# Side-chain replacements in a minibinder against a SigE family sigma factor

An arginine on a target helix, met by both aromatic and acidic binder side chains, is the most distinctive residue of this site. The target is a SigE family RNA polymerase sigma factor from Nocardioides plantarum, and the binder has 67 residues. All structures and binding effects here are computed, not measured in a laboratory.

Target sequence: MTEKLRAPSASAGRWQVAGSAGPTGFEEYAVARGPWLQRVAFLLSGDAHLAQDLAQSTLVQAHRSWKRVQAADDPNAYVRRILVNELRTLQRRRSWSEVVSDEPATLRLAPAGDDVEVGVVQRLEVERLLGRLSPRARAVLTLRYLEDLPATEVADLLGLSPSSVRSATSRALTRLAEITSTEAHDDDR

Starting binder: RRRDRESDRRKKERKYREFKREYERELRKVKKYLKDSGVSGGLDAFIIALMEEDMREFEEEFEREMR

Predicted complex (target, then binder):
């Protein structure tokens, strides 16, 4: 399973060649955006099997709401909201207790090719480390920095206050720095 | 009315100062972790840049609210 680790830019795809029109058909959208959806689902959930189920369920819901997705100013944002809602529904059944998956699932998203730029290498390092974070920290960093959303939009998606999102952001970045520091010491042995 | 507006302004300023202190405390922790570990290169700079951008975004939001 080889995927690009960068979030694809919205509206840069084939279905928008003739201007600002949204995607023309669901199948075309699913082919073009399925890999992105799988990646975001994995980054949010931390579990490769859950991510596959979430991405599939999200595409089913996007198909059912296709007229709304097609008419949206940002179809990817609409579909992302479906994904986040699906994840939150699942997490409510299991409680939002801290559940951190072991590292193996993160390795499946490593890049396959030589098209990685320097800035992308640093982004790949952050993505690897996301697997070491609590579900809340992972979700906040994924949405804030890998999906490039402002704190207010992340707050709306996750049902948090903007101040809670900002506090969670700073703590998650501190945790990343702590993990990085520990790994540097281990490498020096 | 004037007191209510002044009270709201003081609450916003207090909230801003509280968040700024918390964020600066977290940023100092990050810099210490990265400095003490000898972690080199892009990852340390990347994490710090993200924190500084988040703080800058909050400061802009605060200034807009105080207008």
């Amino acid at each position: 399973m080889t995927e690009k680790l960068r979030a694809p830019s919205a509206s840069a795809g084939r279905w928008q060649v003739a201007g600002s029109a949204g995607p023309t058909g669901f199948e075309e959208y699913a082919v073009a955006r399925g890999p992105w959806l799988q990646r975001v689902a994995f980054l949010l959930s931390g579990d490769a099997h859950l991510a596959q189920d979430l991405a599939q369920s999200t595409l089913v819901q996007a198909h059912r709401s296709w007229k709304r997705v097609q008419a949206a100013d940002d179809p990817n944002a609409y579909v992302r909201r479906i994904l986040v809602n699906e994840l939150r529904t699942l997490q409510r059944r299991r409680s939002w207790s801290e559940v951190v998956s072991d590292e193996p699932a993160t390795l499946r998203l490593a890049p396959a090719g030589d098209d990685v730029e320097v800035g992308v290498v640093q982004r790949l390092e952050v993505e690897r480390l996301l697997g070491r974070l609590s579900p809340r920290a992972r979700a906040v960093l994924t949405l804030r920095y890998l999906e490039d959303l402002p704190a207010t939009e992340v707050a709306d998606l996750l049902g948090l206050s903007p101040s809670s999102v900002r506090s969670a952001t700073s703590r998650a970045l501190t945790r990343l720095a702590e993990i990085t520091s520990t790994e540097a010491h281990d490498d020096d042995r | 009315r004037r007191r209510d507006r002044e009270s709201d302004r003081r609450k916003k300023e207090r909230k801003y100062r509280e968040f700024k202190r918390e964020y600066e405390r977290e940023l100092r922790k990050v810099k210490k972790y990265l400095k003490d570990s000898g972690v080199s290169g892009g990852l340390d700079a990347f994490i710090i840049a993200l924190m500084e951008e988040d703080m800058r975004e909050f400061e802009e939001e605060f200034e807009r609210e105080m207008r």

That arginine is R166. Residues numbered above 100 belong to the target, and the rest to the binder. Each trial is compared with the parent, the best design up to that point.

## Trial 1: F to E at position 58, E to K at position 61

On the binder's second helix, F58 rests against R166 and E61 forms a salt bridge with it. The pair of replacements is predicted to hurt binding. The variant has no reliable placement on the target. Putting a positive charge where an acid met arginine is a plausible cause, though neither replacement is isolated.

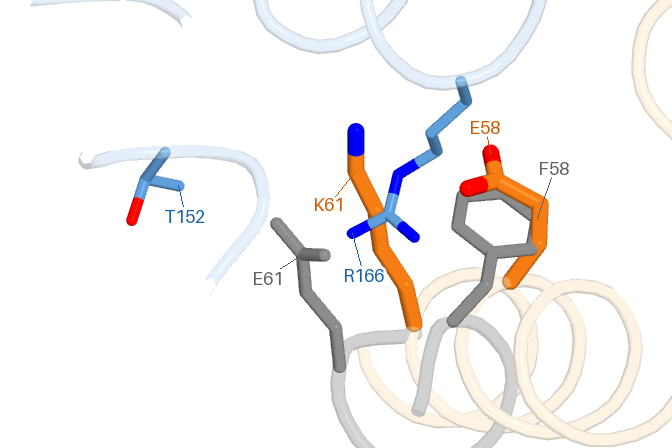
F to E at position 58 and E to K at position 61 near T152 and R166, with old side chains gray, new ones orange and target residues blue. Dashes in these pictures mark polar contacts in a single prediction; a bond that most other predictions lack is treated as absent in the text.

## Trial 2: L to R at position 43

L43, early in the second helix, lies against E125 and T180. With arginine, the predicted hold is looser. No dependable complex emerges, suggesting that a long, charged side chain substitutes poorly for leucine here.

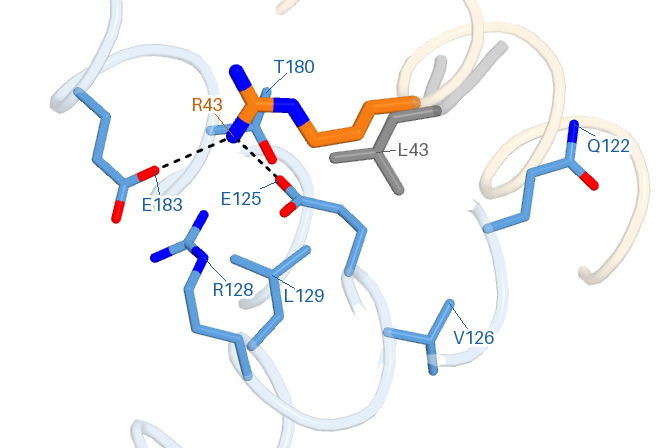
L to R at position 43, with target residues including E125, R128 and T180.

## Trial 3: V to I at position 30, F to I at position 58

V30, on the first helix, touches T174 and A177, while F58 meets R166. One would expect this variant to bind more weakly than the parent. Its placement is uncertain. The larger residue may crowd position 30, but either replacement could be responsible.

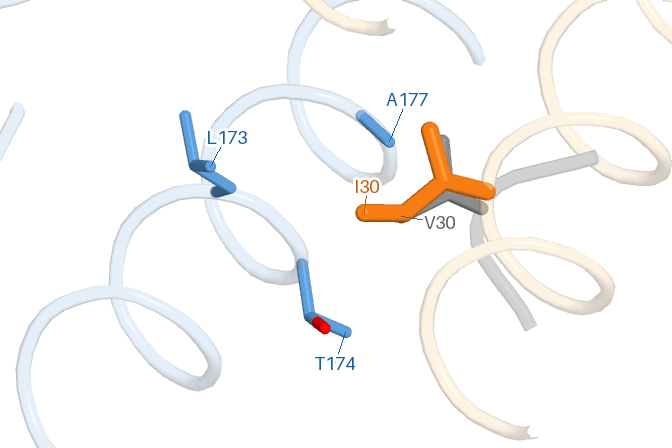
V to I at position 30, near L173, T174 and A177.

## Trial 4: F to P at position 46

F46 covers Q122 and V126 from the second helix. Put simply, proline makes the modelled binder stick less tightly. No trustworthy arrangement results, probably because proline both removes the ring and interrupts helical hydrogen bonding.

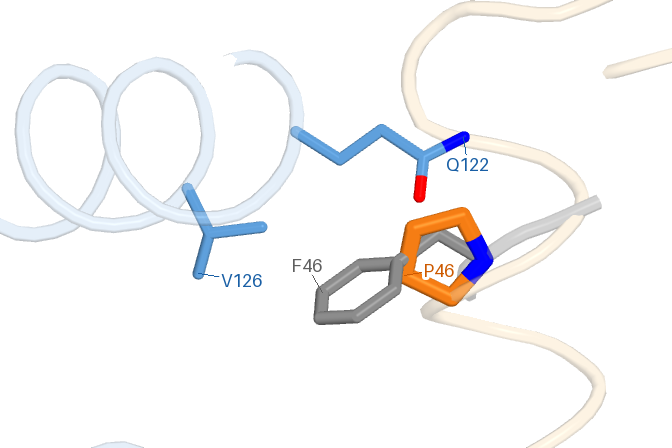
F to P at position 46, beside Q122 and V126.

## Trial 5: V to F at position 30, L to W at position 34

V30 and L34 sit a turn apart, both touching A177. In the prediction, these replacements appear to hurt binding. The complex is poorly defined, and two large rings may not fit where the helices approach closely.

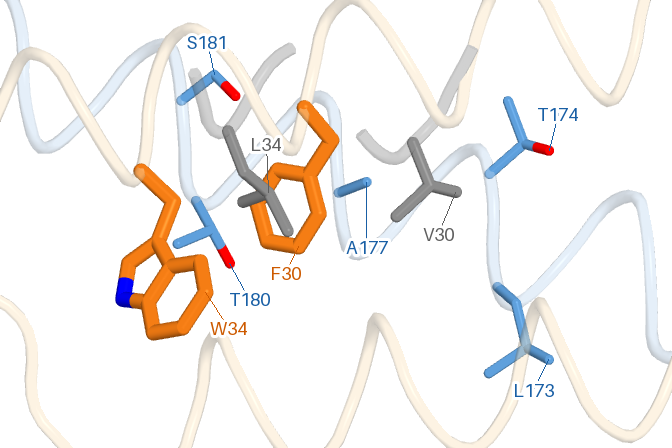
V to F at position 30 and L to W at position 34, near T174, A177 and S181.

## Trial 6: F to L at position 58

F58 provides a nonpolar surface against R166. Its replacement leaves predicted binding about unchanged. L58 keeps the contact, while E57 gains a salt bridge to R166 and I47 reaches A177. An aromatic ring seems unnecessary here, and the starting design remains the parent.

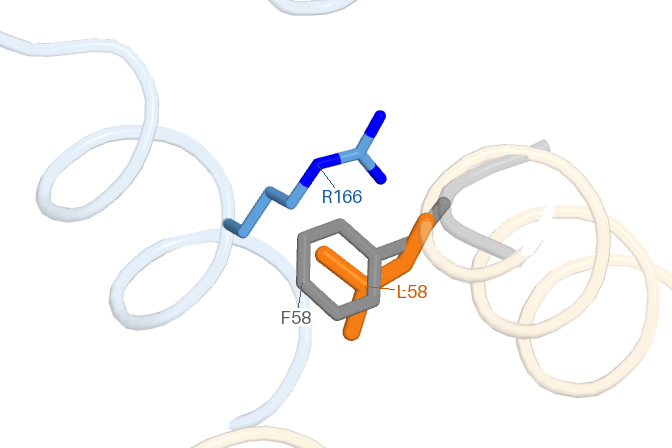
F to L at position 58, beside R166.

## Trial 7: S to N at position 37, D to M at position 54

S37 touches S181 from the first helix, and D54 forms salt bridges with R144 and R166. The computed effect is a looser hold, with no reliable docking. Losing an acid between arginines is the likelier cause, although the replacements are not separated.

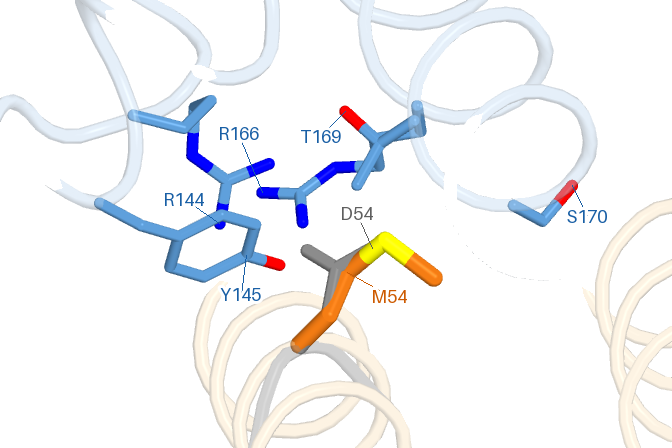
D to M at position 54 near R144, Y145 and R166, with the variant laid onto the earlier design's pose.

## Trial 8: I to M at position 47, E to R at position 61

I47 nestles against L173 and L176, while E61 pairs with R166. The variant is expected to bind more weakly, and its position on the target is unresolved. As in trial 1, a positive residue at position 61 may repel R166, though methionine could also contribute.

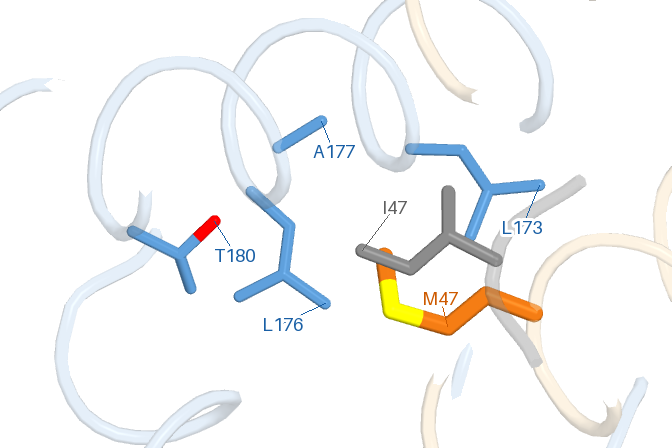
I to M at position 47, near L173, L176 and A177.

## Trial 9: F to D at position 19, E to R at position 24

On the first helix, F19 leans on R166, while E24 has no persistent target contact. The modelled binder sticks about as before, so the parent stays. D19 hydrogen-bonds to S163, R24 makes no lasting contact, and D54 loses its bridge to R166. Gains and losses may offset each other.

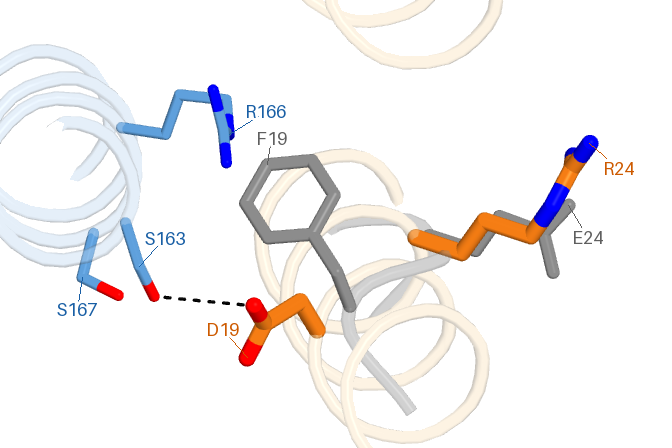
F to D at position 19 and E to R at position 24, with S163, R166 and S167.

## Trial 10: K to E at position 15, V to S at position 39

K15, on the first helix, has no stable target contact, and V39 touches T180 from the connecting loop. Together the replacements appear to help predicted binding greatly, and this variant becomes the parent. Neither new residue holds a target contact, while Y33 gains side-chain packing with S181 and M51 leaves S170. These contacts do not explain so large a gain.

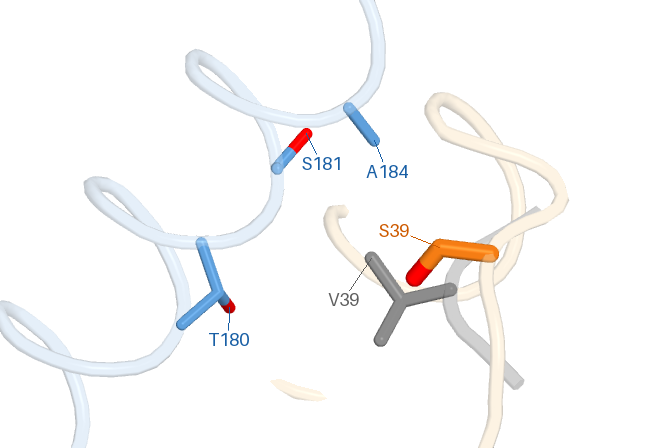
V to S at position 39, near T180, S181 and A184.

## Trial 11: E to R at position 53

E53, on the second helix, makes no sustained target contact. Arginine is predicted to help binding and is carried forward. R53 forms a salt bridge with D148 in a target loop, which apparently outweighs its proximity to positive R144 and the loss of L43's contact with E125.

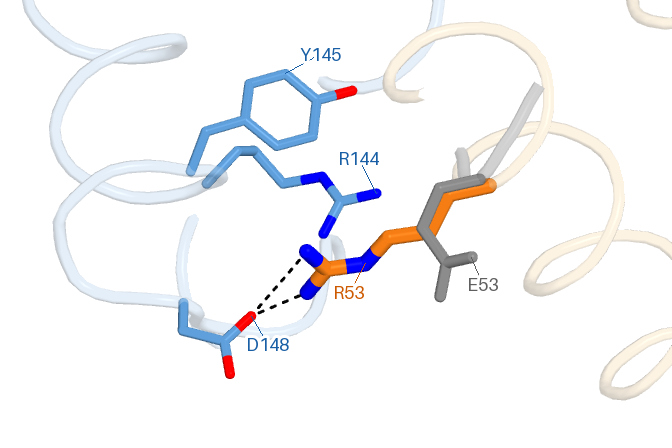
E to R at position 53, with R144, Y145 and D148.

## Trial 12: D to M at position 44, I to L at position 47

On the second helix, D44 has no regular target contact, while I47 touches L173, L176 and A177. The predicted hold is tighter, and both replacements enter the parent. M44 lies across A177, T180 and S181, and L47 keeps L176 and A177 but loses L173. Methionine's added packing is a plausible reason, though its share is not isolated.

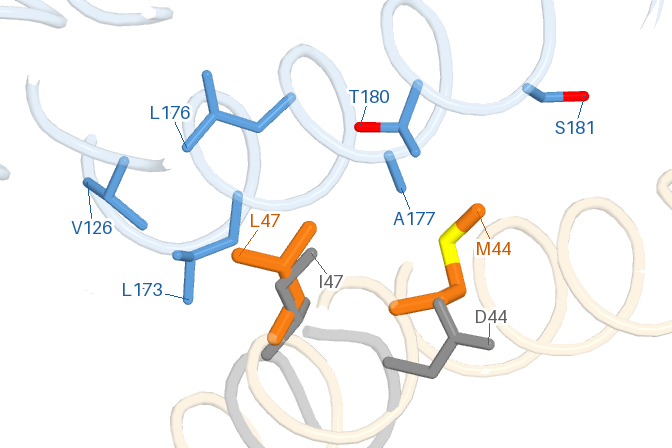
D to M at position 44 and I to L at position 47, near L176, A177, T180 and S181.

## Trial 13: F to D at position 19, F to L at position 58

Both phenylalanines rest on R166. One would expect the variant to bind about as tightly as the parent, which is retained. D19 hydrogen-bonds to S163, L58 stays against R166, and Y23 gains contact with R166 and S170, perhaps compensating for the lost rings.

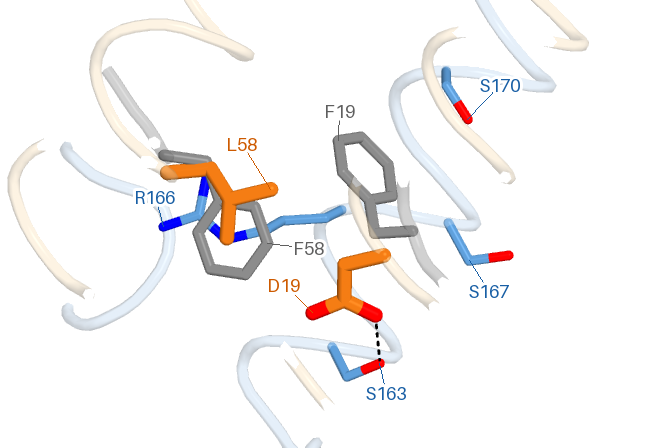
F to D at position 19 and F to L at position 58, with S163, R166 and S170.

## Trial 14: F to D at position 19

Here F19, which contacts R166, is replaced alone. In short, predicted binding is about as before, and the parent stands. D19 bonds with S163 and forms a salt bridge with R166, while Y23 and E26 touch S170. Polar contacts seem able to substitute for the ring without improving on it.

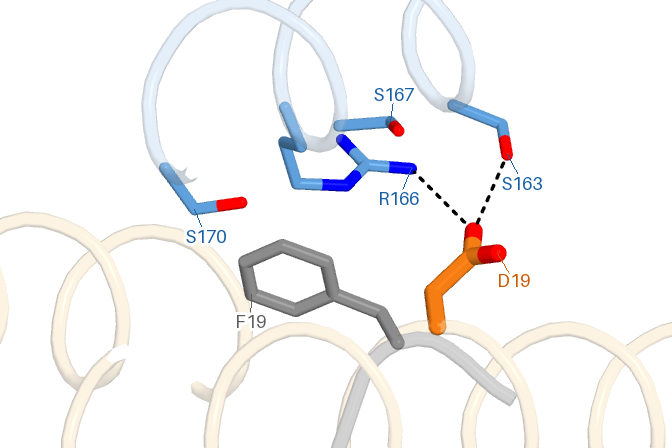
F to D at position 19, near S163, R166 and S167.

## Trial 15: S to L at position 37, G to H at position 41

S37 grazes S181 and A184, and the loop residue G41 has no consistent target contact. The replacements appear to hurt modelled binding. L37 only brushes A184 and H185, and H41 only brushes T180. The added bulk may disturb the turn between the helices.

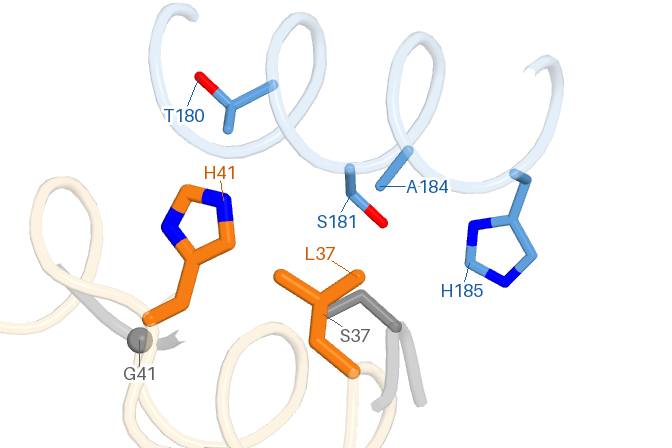
S to L at position 37 and G to H at position 41, near T180, A184 and H185.

## Trial 16: S to L at position 37, L to R at position 43

S37 lightly touches S181 and A184, and L43 rests on T180. This pair is predicted to hurt binding severely. L37 meets T180 and S181, but R43 only skims Q122, M44 loses A177 and S181, and D54 loses packing with Y145. The second helix probably seats less well.

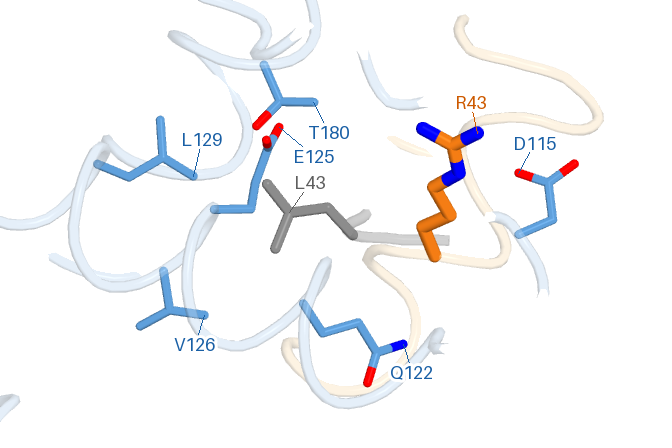
L to R at position 43, with target residues including Q122, E125 and T180.

## Trial 17: L to R at position 43, F to L at position 58

L43 contacts T180, and F58 contacts R166. The computed hold is far looser. R43 forms salt bridges with E125 and E183 and a backbone-mediated hydrogen bond with Q122, but lies near positive R128. L58 keeps R166, while D54 again loses packing with Y145. Because L58 is tolerated in trials 6 and 13, arginine is the probable cause despite its salt bridges.

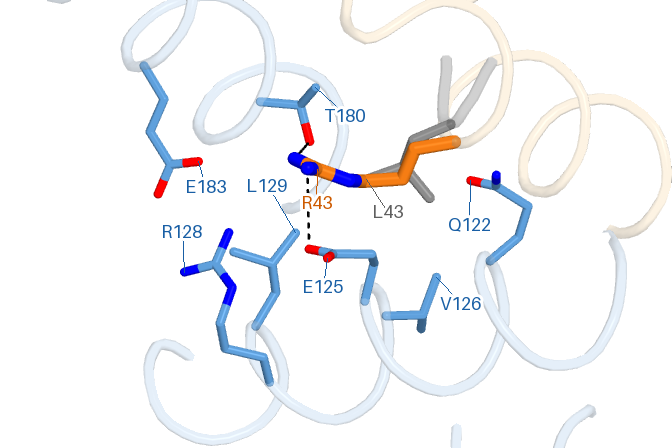
L to R at position 43, near E125, R128, T180 and E183.

## The final design

The best design comes from trial 12 and carries E15, S39, M44, L47 and R53. It is predicted to bind far better than the starting design, with a confidently modelled interface.

Final binder: RRRDRESDRRKKEREYREFKREYERELRKVKKYLKDSGSSGGLMAFLIALMERDMREFEEEFEREMR

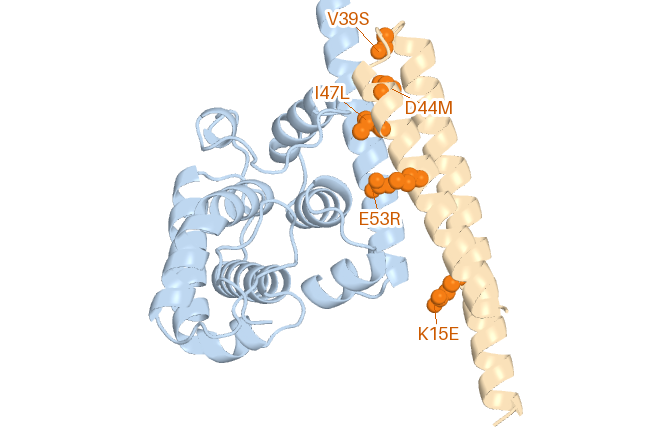
The final complex, with the target pale blue, the binder pale orange and side chains that differ from the start as orange spheres.

## What this target wants

The predictions favor nonpolar side chains at binder positions 43, 44, 46, 47, 50 and 51, covering target V126, Y145, L173, L176, A177 and T180. On the first helix, compact V30 and aromatic Y33 flank A177, and E22 pairs with R171.

The favored charge pattern places acids at positions 54, 57 and 61 toward R144 and R166, and arginine at position 53 toward D148. Position 58 accepts phenylalanine or leucine, and position 19 phenylalanine or aspartate. E15 and S39 together bring the largest predicted gain, for reasons the contacts leave open.

The predictions disfavor arginine at position 43 and proline at position 46. On weaker evidence from paired replacements, they also disfavor positive charge at position 61, loss of the acid at position 54, and added bulk at positions 30, 34, 37 and 41.